Our target is a Sel1 repeat-containing protein from Ectothiorhodospira, or possibly one domain of it. The site spans several helices and nearby loops, where acidic side chains mingle with aliphatic and aromatic ones.

Here is the target sequence: MNRNITLDTAERLTGLSRRTLRRRLAVDMPRQERLRRVDKGYIPLRCLRGDLPGDLGPEDERVIVLADQGYAEAQHHVALMLMEAGFSDLAIYWLEQAAAQDYPDAMHWLGRCHVSGEGVEEDEIRGLDWLRRAAAKGHIISQKQLEGLSPMYVFGQDRL

Our binder is a nanobody, which starts as: QVQLVESGGGMVQPGGSLRLSCAASGFYFSLYSLSWVRRAPGKGPEWVSTIRKNESEKSYADSVKGRFTISRDNAKNTLYLQMNSLKPEDTALYYCARFVNFGGQIYYDHWGQGTQVTVSS

Backbone model:
């Protein structure tokens, strides 16, 4: 499957430099084809499979392409994927992109990251601001956390 | 907007069978693990079963193993629970929940309103 993303997205997905990304292109394809793609600012996902977290299937790759295209739900999913793999610093960028589009789940998790210092410097004030924004968009777990209620809606910290 | 809607509950006699469905929308269904959780009268919630995003990884609570089968149809965005050899102890409100791993912890960040299963003579 020949799926391409921008070099900007590839950097934000892998943490690799543009120089490293261009070297990966040189390994996997003819110089002429590589130059056309690099000159246009794109890289095939196949060039990055060794640098991506976990066992990604075709549907994961489709979502990565959608995230590159700016779809908030896809950007949120990429953030969850990176967070699960332990790349919390990379995940923050994607939460920020989705949260900037008022995607409530991303606003919630970005807020929690700021409160806890996961992937970013701890900043409770900024984190609570994000939680308030998510709550204003109807995010139920954010509403309950701001009220100081037990997180029965956040299973895994409490009984359910 | 993420939605999970359970159906298929009802009243059955002991030894009977029911099949629960959970219709999902508003998210990339095939990329999420999903669980069934139940709440019996006067009791706290109890995990029943989980199916991973790859359909071959399924797990069950000891109390239902061998009697219940979890499955999913990614083309229809639907999760199922086939419940056989039902016992009065299976009486509960059954919820479908979306599984999220965040920071090494497991969360059910969205779930439905539940469907009632009642097993009585």
């Amino acid at each position: 499957m020949n799926r391409n993303i921008t070099l900007d997205t590839a950097e934000r997905l892998t943490g690799l430099s543009r120089r490293t990304l261009r070297r990966r292109l040189a390994v996997d394809m003819p110089r002429q084809e590589r130059l056309r793609r690099v000159d246009k600012g794109y890289i095939p996902l196949r060039c990055l499979r060794g640098d991506l977290p976990g066992d990604l299937g075709p549907e994961d790759e489709r979502v990565i392409v959608l995230a590159d295209q700016g779809y908030a739900e896809a950007q949120h999913h990429v953030a969850l994927m990176l967070m699960e793999a332990g790349f919390s610093d990379l995940a923050i960028y994607w939460l920020e992109q989705a949260a900037a589009q008022d995607y409530p789940d991303a606003m919630h998790w970005l807020g929690r990251c700021h409160v806890s210092g996961e992937g970013v410097e701890e900043d409770e004030i900024r984190g609570l601001d994000w939680l308030r924004r998510a709550a204003a968009k109807g995010h139920i777990i954010s509403q309950k956390q701001l009220e100081g209620l037990s997180p029965m809606y956040v299973f895994g910290q409490d009984r359910l | 907007q993420v939605q999970l809607v359970e159906s298929g509950g009802g009243m059955v006699q002991p030894g009977g069978s029911l099949r629960l469905s959970c219709a999902a929308s508003g998210f990339y269904f095939s990329l999420y693990s999903l669980s069934w959780v139940r709440r019996a009268p006067g009791k706290g919630p109890e995990w029943v079963s989980t199916i991973r995003k790859n359909e071959s990884e399924k797990s069950y609570a000891d109390s239902v193993k061998g009697r219940f089968t979890i499955s999913r149809d990614n083309a229809k965005n639907t999760l199922y629970l086939q419940m056989n050899s039902l016992k009065p102890e299976d009486t509960a409100l059954y919820y479908c929940a979306r599984f999220v791993n965040f920071g090494g912890q497991i969360y059910y960040d969205h779930w439905g309103q539940g469907t009632q299963v009642t097993v009585s003579s």

Every structure and effect I describe is a computational prediction, and none is measured. We compare each variant with the baseline, meaning the best design so far.

We begin in the binder's CDR3 with Phe102→His. The phenylalanine rests against the target's Leu80, Met83, Trp109 and Cys113. Our model estimates that this mutation greatly diminishes binding, and it can no longer place the binder with confidence. A polar imidazole is probably a poor match for such a hydrophobic patch.

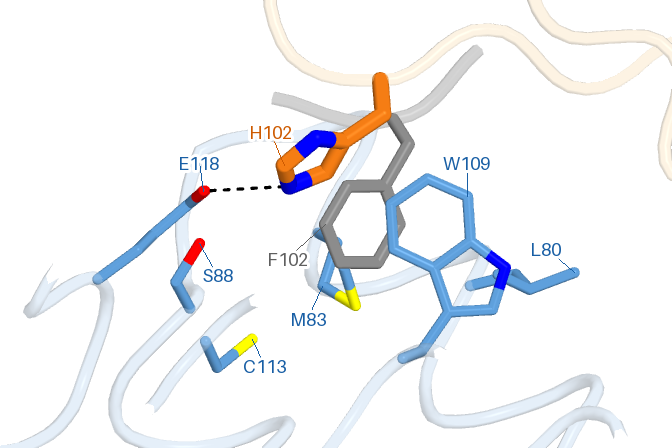
Phe102→His is shown near target Leu80, Met83 and Trp109, with the old side chain gray, the new one orange and target residues blue. The close-ups each come from a single predicted structure, whose polar contacts are dashed; the discussion ignores those that don't recur across predictions.

Next we pair Tyr28→Pro with Phe102→Ile. Tyr28, in CDR1, lies against target Val63, Leu66, Glu73 and Ala74, with a backbone hydrogen bond to Glu73, while Phe102 occupies the patch we just saw. Should both be made, recognition of the target is expected to deteriorate. No reliable arrangement emerges, so we cannot apportion the loss. We keep the starting design.

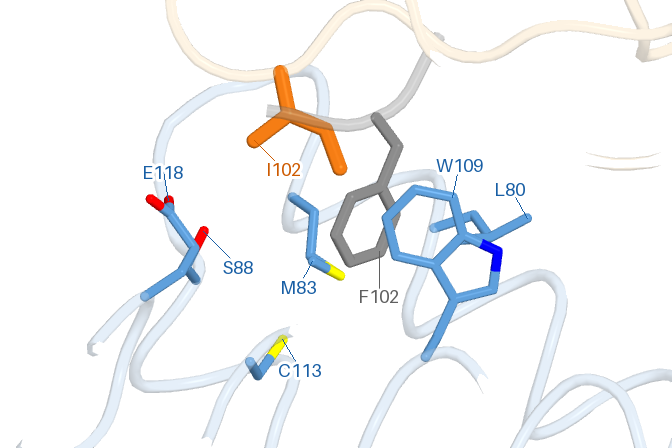
Phe102→Ile is shown with target Leu80, Met83, Trp109 and Cys113.

Now take Val100→Leu with Tyr107→Ile, both in CDR3. The valine touches target Leu80; the tyrosine meets Trp109, Arg112 and Val154 and hydrogen-bonds to Arg112. Here's my read on the prediction: probably a gain in affinity, so the pair enters the baseline. Both new side chains contact target Trp109, and the backbones of binder Gly26 and Phe27 gain hydrogen bonds to target Tyr103 and Glu73, respectively, though some packing elsewhere is lost. Aliphatic groups may fit well around the indole, but neither mutation earns the credit alone.

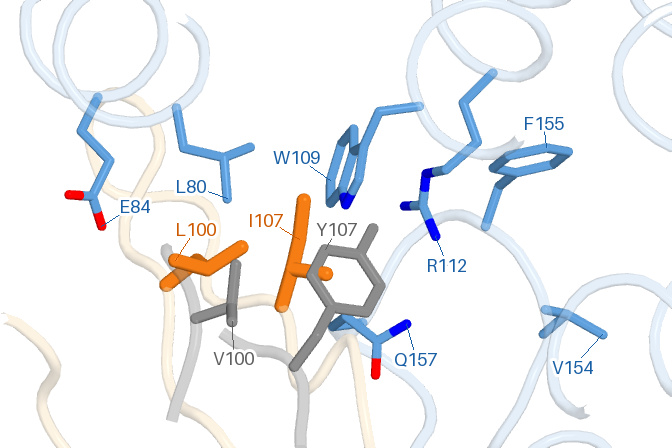
Val100→Leu and Tyr107→Ile appear with target Leu80, Trp109 and Arg112.

In CDR2, Lys53→Tyr replaces a lysine that only grazes target Asp60. If this is engineered in, the target is predicted to find the binder a far looser partner. The complex becomes too uncertain to interpret, but I suspect that a positive charge suits this acidic edge better than a bulky, neutral ring.

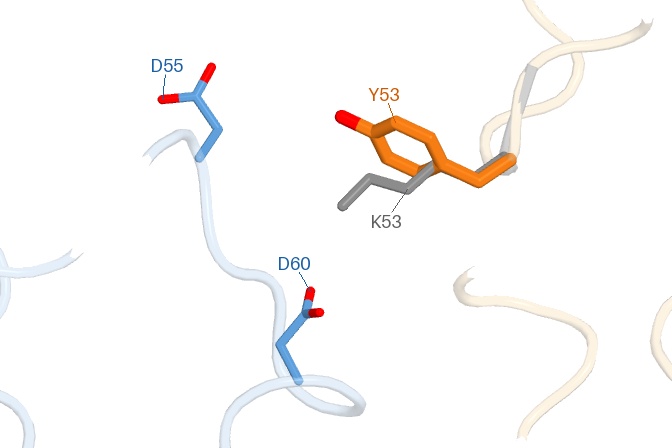
Lys53→Tyr is laid onto the earlier design's pose, beside target Asp55 and Asp60.

We then combine Glu55→Pro with Phe102→Ile. Glu55, in CDR2, has no consistent partner, and Phe102 now touches target Met83, Glu84 and Trp109. In this model, the pair appears to leave the binder far better at binding, and we carry both forward. Ile102 keeps those neighbours, Pro55 makes no lasting contact, and binder Leu100 adds target Leu80 and Glu84. Isoleucine might let CDR3 settle closer, while proline might stiffen CDR2 or help by removing a negative charge. This variant cannot separate those possibilities.

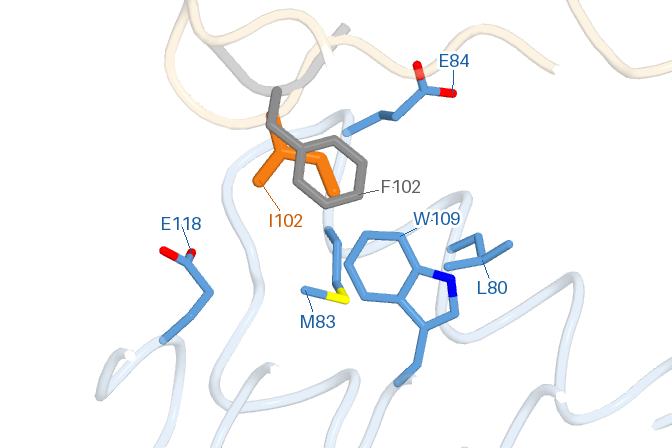
Phe102→Ile is shown among target Leu80, Met83, Glu84 and Trp109.

Consider Tyr28→Pro with the reversion Ile107→Tyr. Tyr28 currently contacts target Val63, Glu73, Ala74 and His77, and Ile107 contacts Trp109. Predicted binding with this pair worsens sharply. Tyr107 recovers its hydrogen bond to target Arg112, but the binder shifts: Pro28 meets Glu59, Val63 and His77, and the hydrogen bonds from binder Phe27 to target Glu73 and binder Asp109 to target Trp109 disappear. The recovered bond apparently cannot offset that disruption.

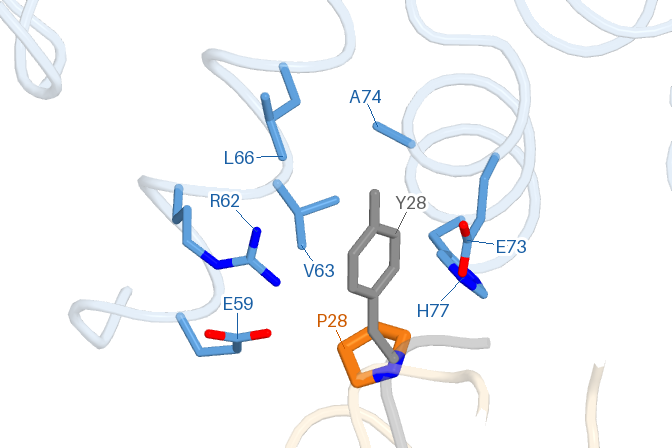
Tyr28→Pro is shown with target Glu59, Val63, Glu73 and His77.

What about Tyr28→Leu alone, replacing the ring that spans target Val63, Glu73, Ala74 and His77? Our model estimates a large drop in binding. Leucine reaches only Val63, and the neighbouring Phe27 loses its backbone bond to target Glu73. Hydrophobicity alone seems insufficient without the tyrosine's breadth.

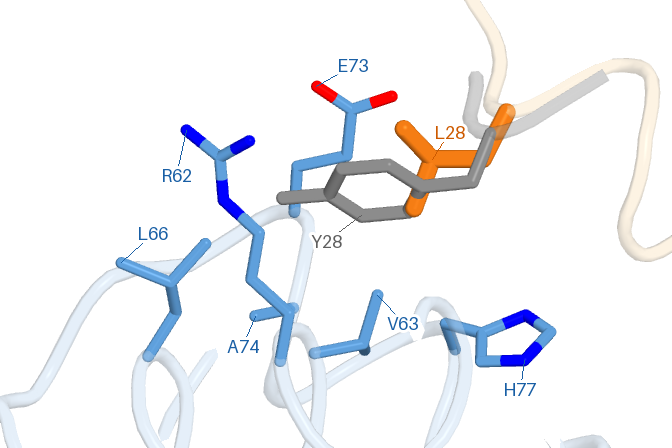
Tyr28→Leu appears beside target Val63, Glu73, Ala74 and His77.

Ile106→Val trims a CDR3 residue that just brushes target Gly156, Gln157 and Arg159. Should we make it, recognition is predicted to continue essentially unaltered, so the baseline stands. Valine contacts target Asp158 instead, suggesting a forgiving position at the margin of the interface.

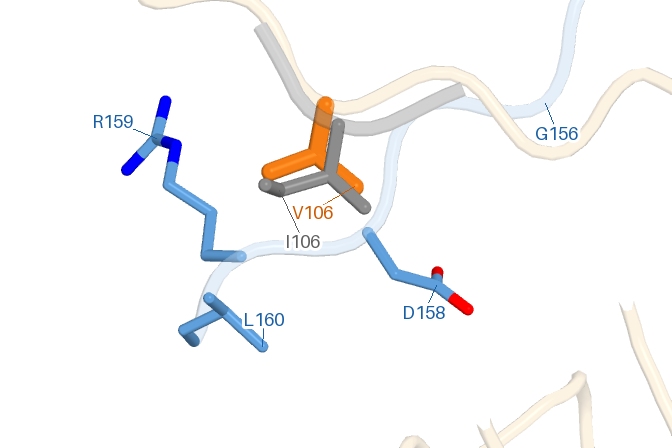
Ile106→Val is shown with target Gly156, Asp158 and Arg159.

Now Tyr32→Phe comes with Ile106→Tyr. Tyr32, in CDR1, leans on target His77 and Leu80 and hydrogen-bonds to His77; Ile106 skims the target's tail. My read on the model: probably a loss in affinity. Phe32 keeps the packing but loses the bond. Tyr106 contacts target Arg159 and Leu160 and pairs backbones with Phe155, and other contacts form along the tail. The missing hydroxyl at position 32 may outweigh these additions, although it is not tested alone.

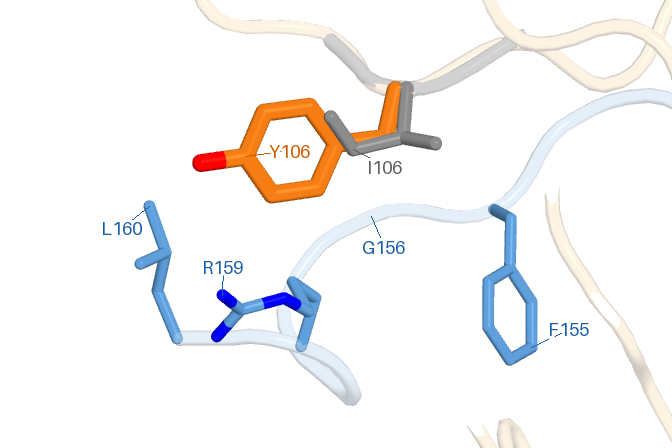
Ile106→Tyr appears with target Phe155, Arg159 and Leu160.

Ile107→Leu moves the branch point of a side chain resting on target Trp109. If this is built in, we expect the target to find the binder a looser partner. Leucine still touches Trp109, so the contacts do not explain the loss; a subtle preference for isoleucine's shape is possible.

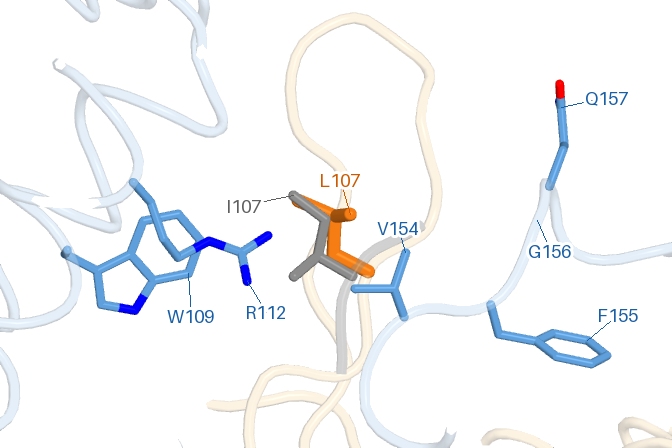
Ile107→Leu is shown beside target Trp109 and Arg112.

Next come Ser30→Tyr in CDR1 and Phe99→Leu in CDR3, where the original residues scarcely reach target Glu59 and Glu84, respectively. In this model, the pair leaves the binder much worse at binding. Tyr30 now lies against Glu59, while Leu99 remains marginal. These contacts offer no clear explanation, though Phe99 might support the shape of its own loop.

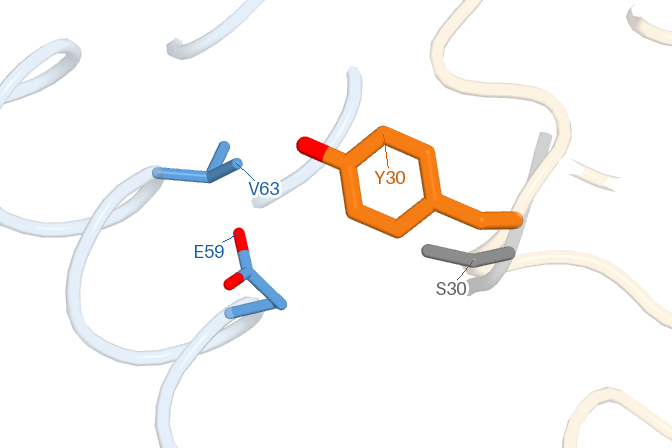
Ser30→Tyr is shown with target Glu59 and Val63.

Tyr108→Trp enlarges a CDR3 ring that sits against target Gly156. Computed binding with this mutation holds, and we keep the tyrosine. Tryptophan meets target Phe155, and binder Pro45, Tyr95 and Trp111 pick up target Met152. Extra contact with the tail again seems to buy little.

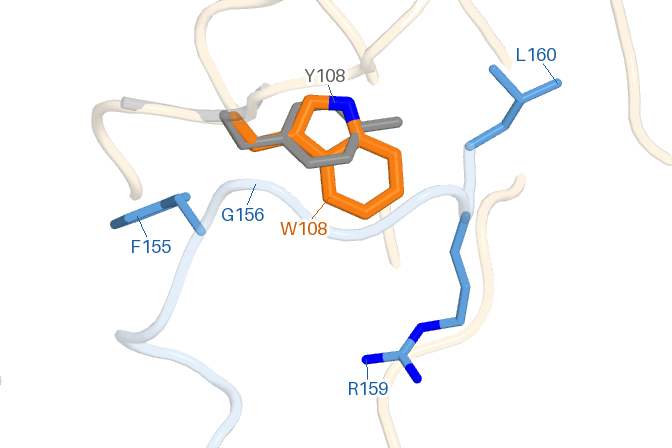
Tyr108→Trp appears near target Phe155 and Gly156.

His110→Gly removes a CDR3 side chain that hydrogen-bonds to target Asp105 and touches both Asp105 and His139. Our model estimates that this boosts binding, and it joins the baseline. Glycine only grazes target Ile141, but the binder's N-terminus now engages: Gln1 bonds to the backbone of target Gly138 and contacts His139, while the Val2 backbone bonds to Asp105. Removing the histidine plausibly makes room for that arrangement.

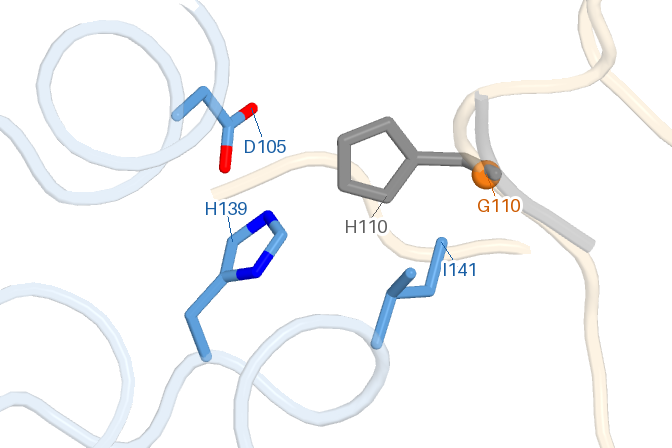
His110→Gly is shown with target Asp105, His139 and Ile141.

Back in CDR1, we try Phe27→Leu with Ser30→Thr. Phe27 bonds through its backbone to target Glu73, and Ser30 lightly brushes Glu59. Should both be made, predicted recognition deteriorates. Leu27 keeps the bond and adds packing against Glu73, and Thr30 stays peripheral, but binder Tyr32 loses its hold on target His77 and Leu80. One or both mutations may reshape the loop.

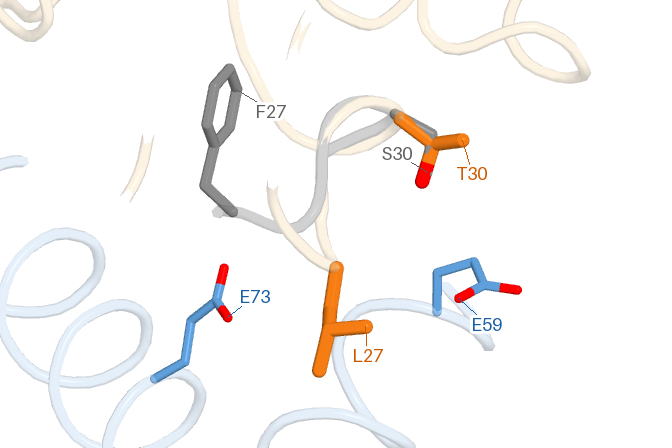
Phe27→Leu and Ser30→Thr appear with target Glu59 and Glu73, the old binder laid onto the new pose.

Ile106→Phe changes a residue that has no steady partner in the current baseline. My read on this prediction: probably no real difference, so isoleucine stays. The ring reaches target Gln157 and Leu160, while binder Gln1 loses contact with target His139. As with valine, the position looks tolerant.

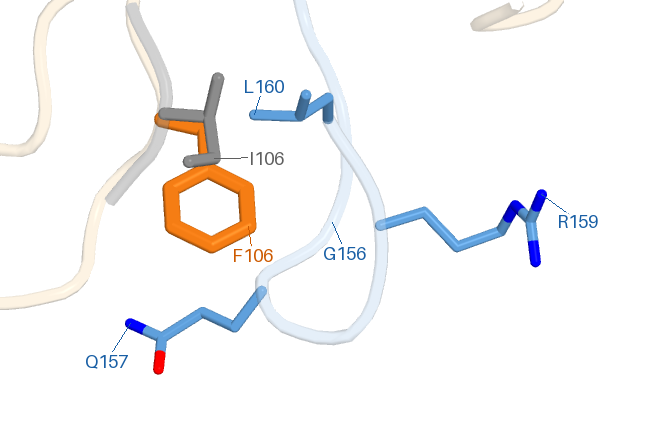
Ile106→Phe is shown beside target Gln157 and Leu160.

Now Tyr28→Pro is paired with Gln105→Thr. The tyrosine still covers target Val63, Glu73, Ala74 and His77, whereas the CDR3 glutamine has no regular contact. With both engineered in, the modelled binder is a far looser partner. Pro28 retains only Val63 and His77, and Thr105 stays unengaged. Binder Gln1 lets go of target Gly138 and His139, and binder Lys53 loses a salt bridge that the baseline now makes with Asp60. Losing the ring is the likelier cause, given the result with leucine at that position.

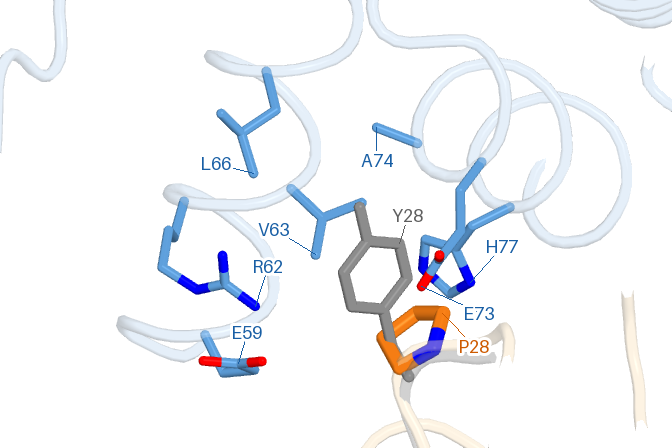
Tyr28→Pro appears among target Val63, Glu73, Ala74 and His77.

Tyr28→Arg puts a positive charge where the ring meets that same patch, including the acidic Glu73. In this model, it appears to leave the binder far worse at binding. Arginine does form a salt bridge with target Glu73 and touches Val63, but it misses Ala74 and His77. Binder Phe27 also loses its backbone bond, and Leu31 leaves target Val63. Shape seems to matter more here than charge pairing.

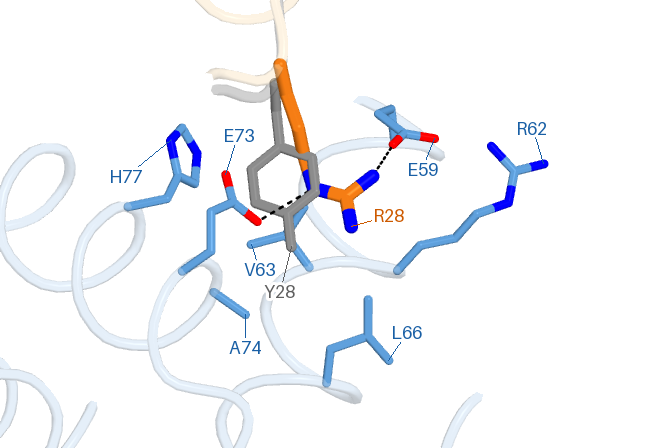
Tyr28→Arg is shown with target Val63, Glu73 and His77.

We turn to Leu31→Asn with Lys53→Trp. Leu31, in CDR1, nestles among target Glu59, Asp60, Val63 and His77, and Lys53 makes its salt bridge to Asp60. Predicted binding with this pair worsens greatly, and no dependable complex emerges. Giving up both nonpolar packing and a charge pair is a plausible reason, though their shares are unknown.

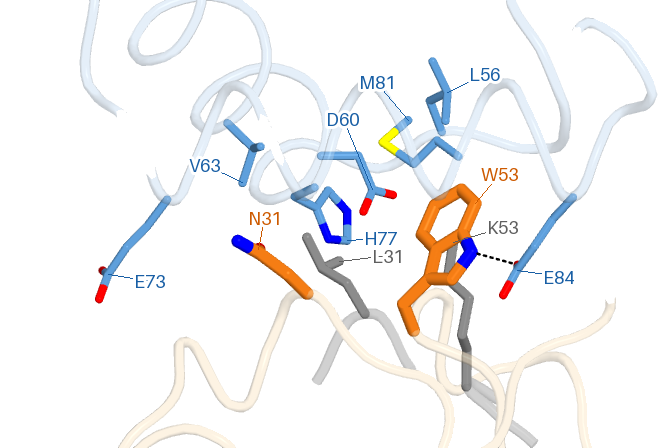
Leu31→Asn and Lys53→Trp appear with target Asp60, Val63 and His77.

The best design overall therefore carries Glu55→Pro, Val100→Leu, Phe102→Ile, Tyr107→Ile and His110→Gly. It is predicted to bind far better than the start, with a confidently modelled interface.

Its sequence is: QVQLVESGGGMVQPGGSLRLSCAASGFYFSLYSLSWVRRAPGKGPEWVSTIRKNPSEKSYADSVKGRFTISRDNAKNTLYLQMNSLKPEDTALYYCARFLNIGGQIIYDGWGQGTQVTVSS

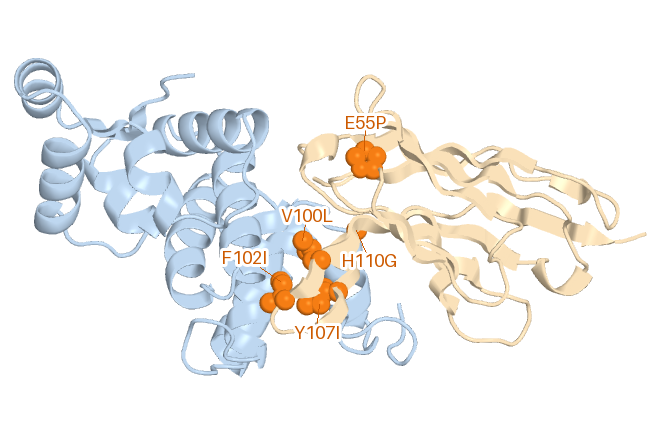
The whole final complex shows the target in pale blue and the binder in pale orange, with side chains that differ from the start as orange spheres.

So what does this target want? In CDR1, the predictions favor Tyr28 spread across target Val63, Glu73, Ala74 and His77, supported by the Phe27 backbone bond. They also appear to favor a nonpolar Leu31 and a hydrogen-bonding Tyr32, though that evidence comes from paired mutations. In CDR2, they favor a positive Lys53 facing target Asp60.

In CDR3, they favor aliphatic Leu100, Ile102 and Ile107 around target Trp109 and the adjoining Leu80, Met83 and Glu84, with the caveat that Ile102 arrives together with Pro55, and Leu100 with Ile107. Glycine at binder position 110 seems to leave room for the N-terminus to join in.

The predictions argue against proline, leucine or arginine at binder position 28, aromatic rings at 53, histidine at 102 and even leucine at 107. They offer little reward for larger rings reaching toward the target's tail, and favor preserving the close fit against its helices.